Side-chain replacements in a minibinder against LALA0S01e03356g1_1

The target is the Lachancea protein LALA0S01e03356g1_1.

Target sequence: MVKTVQRTIENPLGSPIHVLLAQPESDVNTSKSPISMVISTAANPANQSLLCYVYAVPTSTDVLSTVLTDTTDDTVRETAVRISKLCAKKSGKPFYLTIASDGGPNKMNVDQLLLCKECVSLIDKE

Starting binder sequence: QRTRREILDRAERILRGFRGMGEAELTAESLYNIFRNNAERFSPRALEAFADQLQDLLEMYRSN

Backbone model:
Amino acid sequence: MVKTVQRTIENPLGSPIHVLLAQPESDVNTSKSPISMVISTAANPANQSLLCYVYAVPTSTDVLSTVLTDTTDDTVRETAVRISKLCAKKSGKPFYLTIASDGGPNKMNVDQLLLCKECVSLIDKE
Amino acid sequence: QRTRREILDRAERILRGFRGMGEAELTAESLYNIFRNNAERFSPRALEAFADQLQDLLEMYRSN
């Protein structure tokens, strides 16, 4: 069974942050079943602009990540990579992260530390 | 090498496999809409990764 979670995080710096997570139930699939997370400030799902897309894979010693679609906002890219690596490490599973907004490309006004903490808290530990 | 259109057609076919799955369908549609609306920003390799992501999701829902 896949566990689907939708959560809205209060954002003191701007629009609420919407997190959508699909992860395998711990007792159903192997460590190869990937986790999917979407982070968005868009209230309207039909009107979303992509900011960043990252894939992360845990290994026995480290986490390898690849930015599949980049952004000119260094803070957004660094936050996306950090969330992806932490979630992949915590779960022991491959991890896909999509970051989107309802504004122009490359703009997301969020508290990065809060966002990272909230996202990692949703992930089931290996 | 597949074109972006061919890859999105595959992703759309995978999306149809979610029909009637409730929250799973909504999750898959949200992902697909983001990628379809921004397809020109993806390399074909990155868009193939997205189609693979959707397929992996579908297989996880069906296996449970």

All structures and effects on binding are computed rather than measured, with each outcome reflecting how a prediction model judges the interface.

The first candidate, Q53V, ranks far worse than the starting design, which remains the baseline. Gln53, in the binder's third helix, hydrogen-bonds to target Ser36 and Tyr53 and rests against target Tyr96. With valine there, the binder can no longer be placed on the target with confidence. Valine is shorter and has no polar group, so the likely cause is the loss of an amide that reaches the target's hydroxyls.

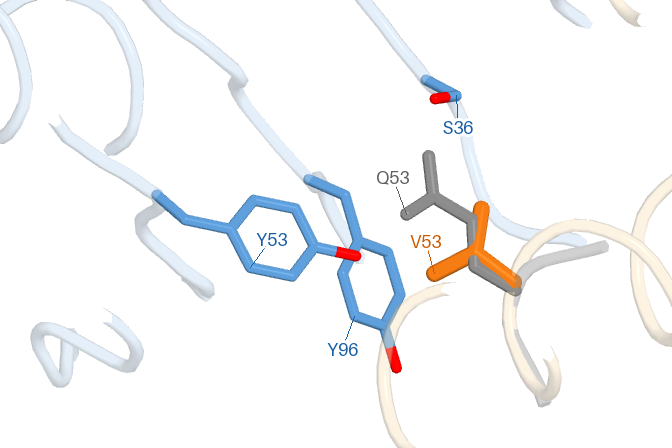
The Q53V site with target Ser36, Tyr53 and Tyr96, showing the old side chain in gray, the new one in orange and target residues in blue. Each close-up shows one of several predicted models, with close polar atoms joined by dashes; a bond that most other predictions lack is treated as absent in the text.

T27F, in the second helix, is predicted to strengthen binding. The threonine only grazes target Thr4, Leu20 and Ala22, whereas phenylalanine lies across the target's strand residues Leu20, Leu21, Ala22, Ser36 and Val38. Binder Met60 also gains contact with target Pro34. The ring probably helps by covering a largely nonpolar patch that threonine is too small to bury. This candidate becomes the baseline.

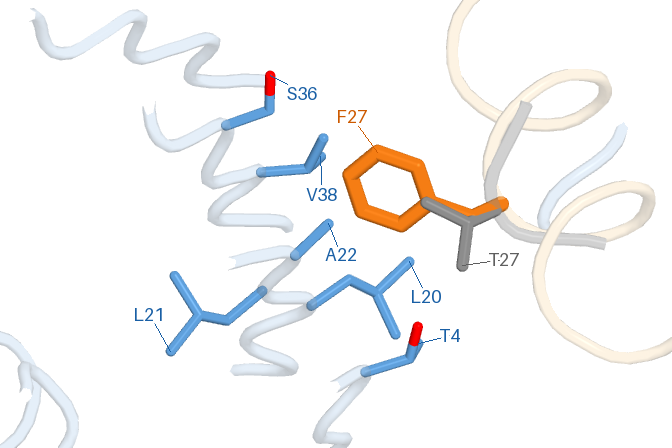
T27F beside target Thr4, Leu20, Leu21, Ala22, Ser36 and Val38.

With R45G, early in the third helix, predicted affinity is essentially unchanged. Neither arginine nor glycine keeps a steady contact with the target here, which may explain why removing a long, charged side chain matters so little. The baseline keeps Arg45.

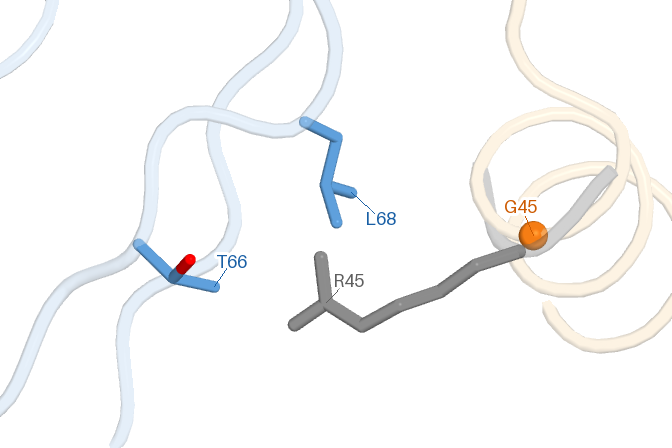
R45G shown with target Thr66 and Leu68.

R41G, in the loop between the second and third helices, ranks about level with the baseline. Binder Arg41 hydrogen-bonds to the backbone of target Leu50 and Asp70 and leans on target Thr69, and glycine gives all of this up. Elsewhere, binder Phe27 loses touch with target Val38, while the backbone of binder Phe50 gains a hydrogen bond to target Tyr53. The arginine's bonds seem to add little net benefit, perhaps because water can replace them. The replacement is not kept.

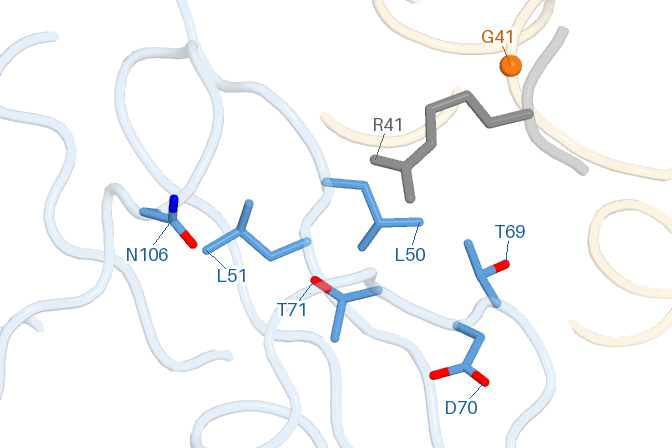
R41G among target residues including Leu50, Thr69 and Asp70.

Predicted affinity falls sharply with L57K. Leu57, in the binder's third helix, sits against target Ser36, but the lysine candidate yields no reliable bound arrangement from which to read new contacts. A plausible reason is that binding shields this position from water, which suits leucine and is costly for a charged amine. Leucine stays.

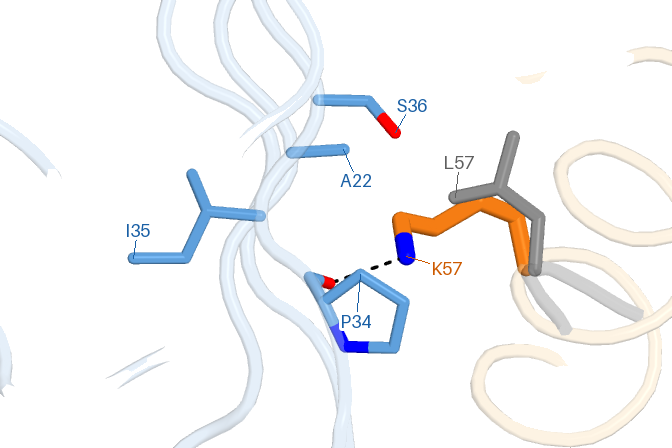
L57K with target Ala22, Pro34, Ile35 and Ser36.

M60W, further along the same helix, is predicted to diminish binding greatly. Methionine fits among target Val2, Pro24, Ser33 and Pro34, and tryptophan keeps most of these partners but exchanges Pro34 for Thr30. Binder Tyr61 also loses its hydrogen bond to target Thr4, and binder Arg41 its contact with target Thr69. The broad, rigid indole may be too bulky for this site and so disturb the surrounding fit. The baseline is unchanged.

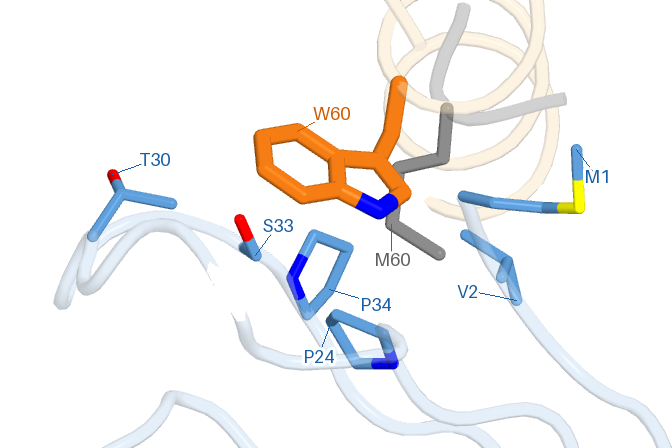
M60W amid target Met1, Val2, Pro24, Thr30, Ser33 and Pro34.

N38M, in the second helix, makes little difference to predicted binding. Both side chains contact target Ser49 and Leu50, but only asparagine hydrogen-bonds to the Leu50 backbone. Binder Arg41 also lets go of target Thr69 and Asp70, while the backbone of binder Phe50 bonds to target Tyr53. Packing may be enough at position 38, or the gains and losses may cancel. Asparagine is retained.

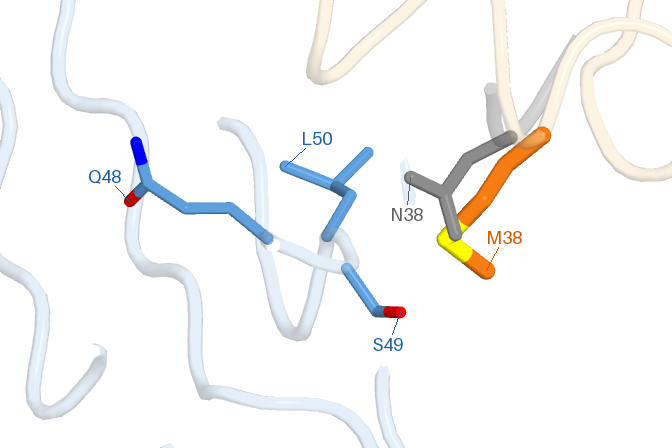
N38M next to target Gln48, Ser49 and Leu50.

Y61A, near the end of the third helix, is predicted to boost binding greatly. Tyrosine contacts target Val2 and hydrogen-bonds to target Thr4, whereas alanine scarcely reaches target Met1 and Val2. Binder Glu23 now packs against Thr4 and takes over as its hydrogen-bond partner, and the backbone of binder Phe50 bonds to target Tyr53. Against this, binder Ile34 loses contact with target Leu50 and Thr98, and binder Arg41 with target Thr69. One reading is that the ring, despite its own contacts, keeps the rest of the binder from seating well. Y61A joins T27F in the baseline.

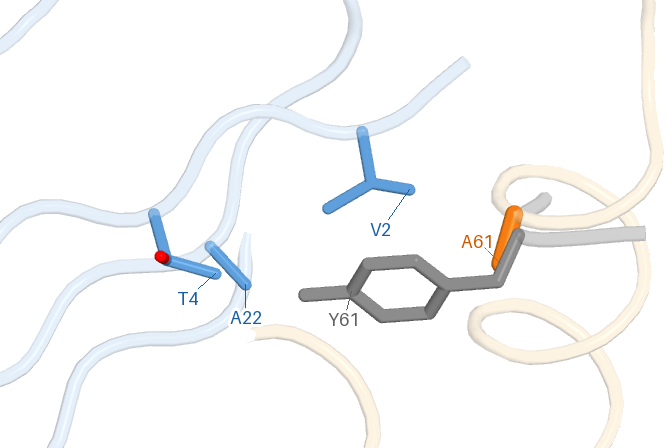
Y61A alongside target Val2, Thr4 and Ala22.

Predicted affinity holds steady with E23A, in the second helix. Alanine still touches target Thr4 but cannot form the glutamate's hydrogen bond, and binder Ser63 gains a bond to the backbone of target Met1. This suggests that the new bond from Glu23 is not the main reason for the benefit of Y61A. The baseline keeps glutamate.

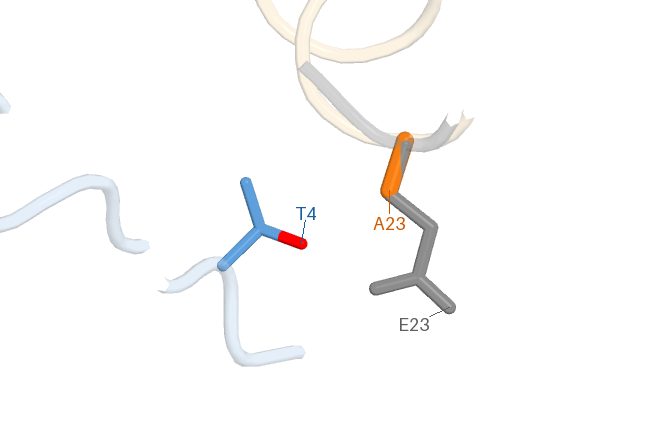
E23A and target Thr4.

A61M ranks about the same as the baseline. Where alanine only brushes target Met1 and Val2, methionine makes firm contact with Val2, to no evident advantage. Position 61 can therefore hold a longer side chain, and the difficulty with tyrosine may lie in its rigid ring. Alanine remains.

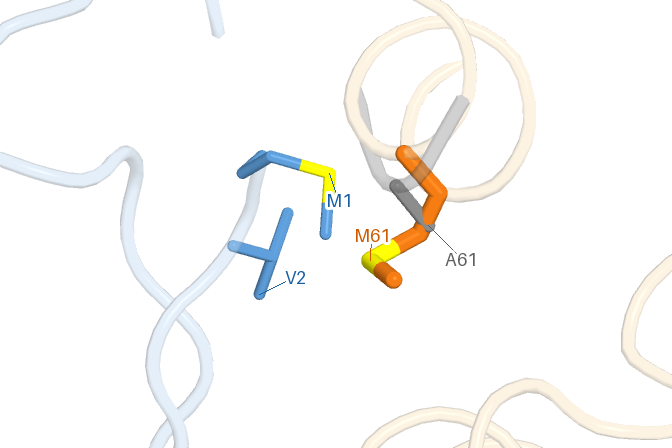
A61M near target Met1 and Val2.

A49G, in the third helix, is predicted to weaken binding. The alanine methyl group rests on target Leu68, while glycine loses that contact and only skims target Tyr53 and Tyr96. The backbone hydrogen bond from binder Phe50 to target Tyr53 disappears too. Both the lost nonpolar contact and glycine's tendency to loosen helices could contribute. The candidate is set aside.

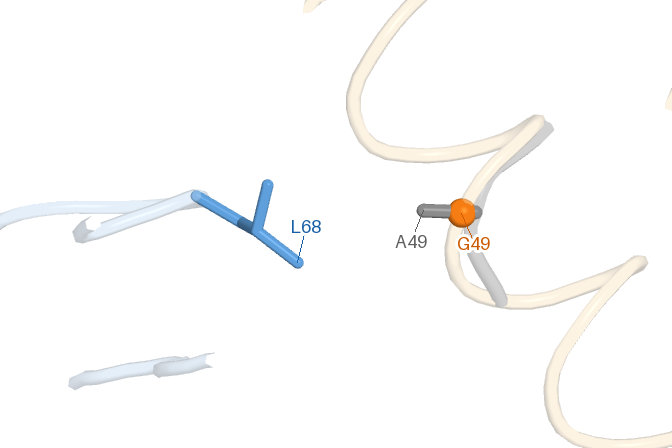
A49G shown with target Leu68.

With F42T, in the loop before the third helix, predicted binding is stronger. Phenylalanine lies against target Leu50 and Thr69, which threonine hardly touches. Binder Ile34 and Phe35 now contact Leu50 and binder Arg45 hydrogen-bonds to target Thr66, although binder Arg41 loses its bond to the Leu50 backbone. Removing the ring may allow the second helix to settle against this part of the target. The baseline now carries T27F/F42T/Y61A.

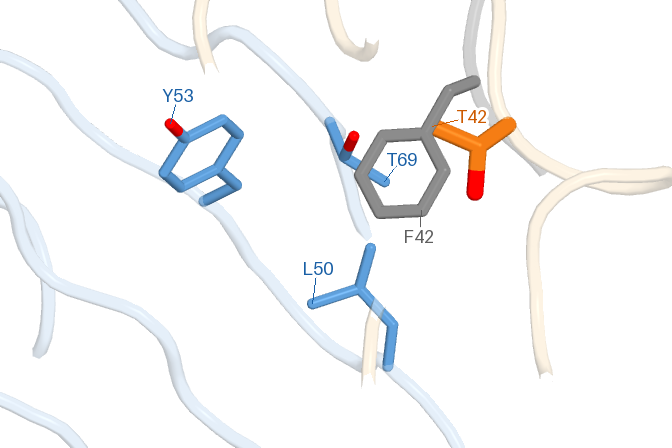
F42T with target Leu50, Tyr53 and Thr69.

N37D, in the second helix, leaves the ranking much as it is. Asparagine makes only glancing contact with target Ala46, and aspartate has no lasting partner, while binder Leu31 gains contact with target Thr98. A negative charge appears to be tolerated at this edge of the interface, but it is not carried forward.

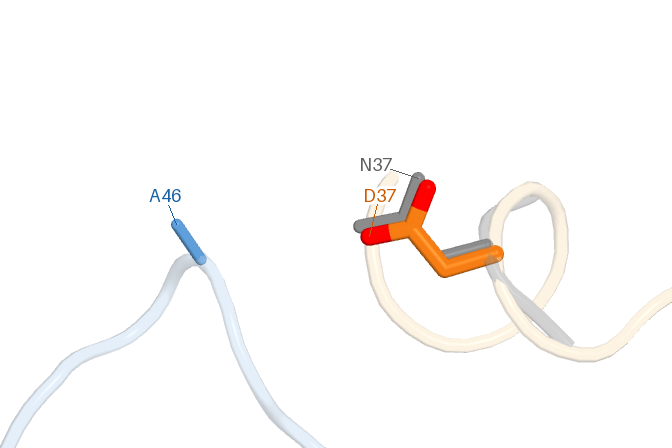
N37D and target Ala46.

M60I has no clear effect on predicted affinity. Like methionine, isoleucine nestles against target Val2, Pro24 and Ser33, and the main-chain hydrogen bond with target Met1 persists. Taken with M60W, this points to a site suited to medium-sized aliphatic side chains, branched or unbranched. Methionine stays in the baseline.

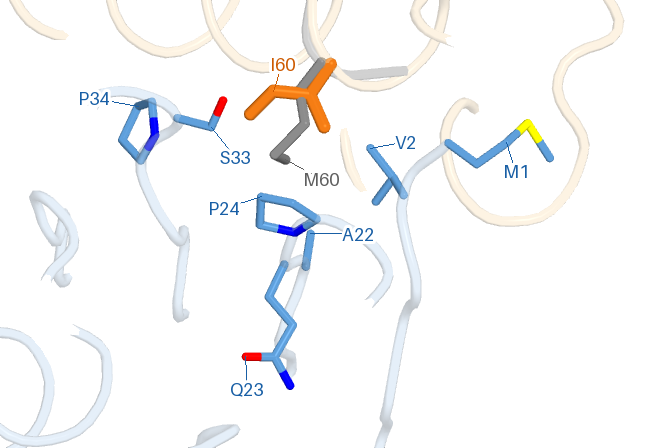
M60I among target residues including Met1, Val2, Pro24 and Ser33.

Predicted binding is weaker with A61W. Unlike alanine, which hardly meets the target, tryptophan presses on target Val2 and Ala22 and hydrogen-bonds to the backbone of target Pro34. Binder Glu23, Ala24 and Leu31 gain contacts as well. At the far end of the third helix, however, binder Arg45 and Phe50 lose their hydrogen bonds to target Thr66 and Tyr53, and binder Ala46 parts from target Leu68. As with tyrosine, a ring here seems to make local contacts at the expense of the overall fit. Alanine is kept.

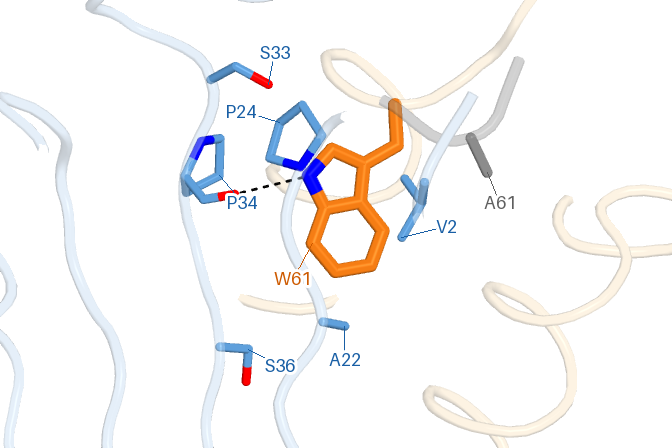
A61W with target Val2, Ala22, Pro24, Ser33, Pro34 and Ser36.

L31Y, in the second helix, ranks worse than the baseline. Leucine lightly touches target Val38 and Thr98, whereas tyrosine packs against both and hydrogen-bonds to Thr98. Meanwhile binder Phe27 loses its contact with Val38, and binder Arg45 its bond to target Thr66. The new ring may compete with Phe27 for the same surface, and the replacement is dropped.

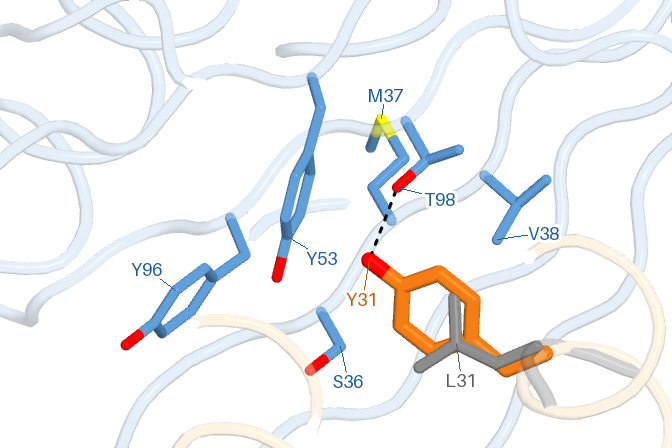
L31Y facing target residues including Ser36, Val38 and Thr98.

A49Y is roughly neutral for predicted binding. Tyrosine preserves the alanine's contact with target Leu68 and extends to target Tyr55, while binder Arg45 loses its hydrogen bond to target Thr66. Set beside A49G, this suggests that position 49 benefits from a side chain that reaches Leu68, with further bulk accepted but unrewarded. The baseline retains alanine.

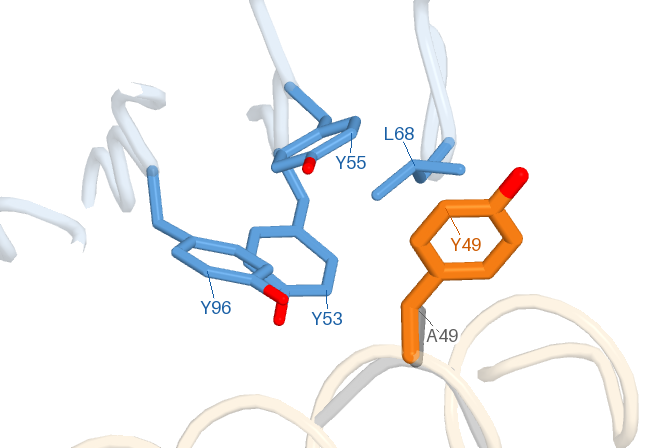
A49Y beside target Tyr53, Tyr55, Leu68 and Tyr96.

With T42L, predicted affinity stays about the same. Leucine makes fuller contact with target Leu50 than threonine does, and binder Asn37 and Ser63 gain hydrogen bonds to the backbone of target Ala46 and Met1, respectively. Since a nonpolar residue serves equally well, the benefit of F42T probably owes more to removing the ring than to adding a hydroxyl. Threonine remains.

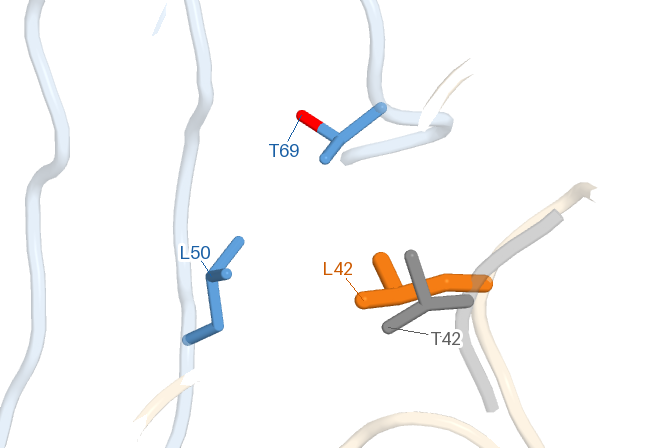
T42L near target Leu50 and Thr69.

R45E ranks on a par with the baseline. In this background binder Arg45 hydrogen-bonds to target Thr66, whereas glutamate finds no steady partner. Binder Asn37 gains a bond to the backbone of target Ala46. Neither this charge reversal nor the earlier glycine shifts the ranking, so position 45 appears to contribute little. The replacement is not adopted.

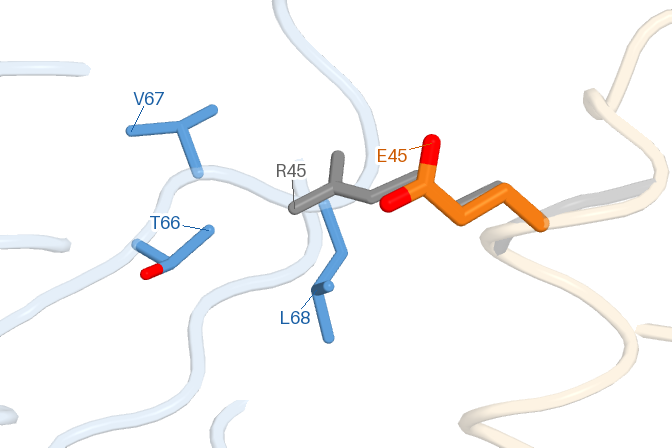
R45E with target Thr66, Val67 and Leu68.

The best design in the series is T27F/F42T/Y61A, which ranks far better than the starting binder and has a confidently predicted interface.

Final binder sequence: QRTRREILDRAERILRGFRGMGEAELFAESLYNIFRNNAERTSPRALEAFADQLQDLLEMARSN

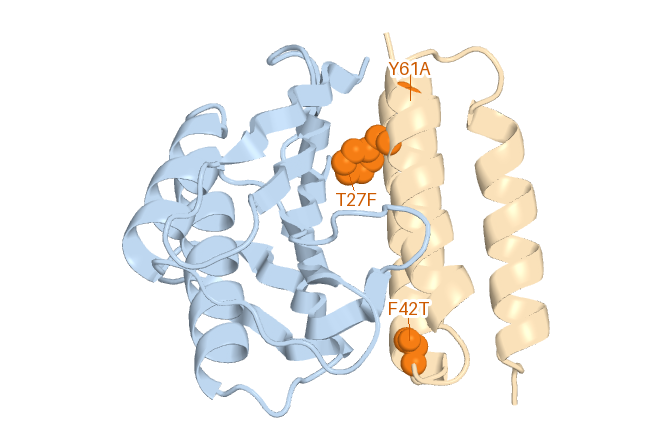
The whole final complex, with the target in pale blue, the binder in pale orange and the side chains of T27F/F42T/Y61A as orange spheres.

Against this target, the predictions favor a binder whose second and third helices cover nonpolar surface on the target's strands while supplying a well-placed polar group. That means an aromatic ring at binder position 27 over target Leu20, Ala22 and Val38, and glutamine at 53 to hydrogen-bond with target Ser36 and Tyr53. Position 60 suits a medium-sized nonpolar residue, methionine or isoleucine, against target Val2, Pro24 and Ser33, and position 49 calls for at least a methyl group against target Leu68. Leucine is much preferred to lysine at 57, although it is not among the final model's main contacts. Binder Ile34, Phe35, Ala46, Phe50 and Asp56 also line the modelled interface, but their preferences are untested. Positions 23, 37, 38, 41 and 45 tolerate the replacements tried, even where a hydrogen bond is lost.

The predictions disfavor valine at 53, lysine at 57 and glycine at 49. They also disfavor aromatic bulk in several places: tyrosine at 31, phenylalanine at 42, tryptophan at 60, and tyrosine or tryptophan at 61. Leucine at 31, threonine or leucine at 42, and alanine or methionine at 61 rank better, probably because they leave room for both helices to settle onto the target.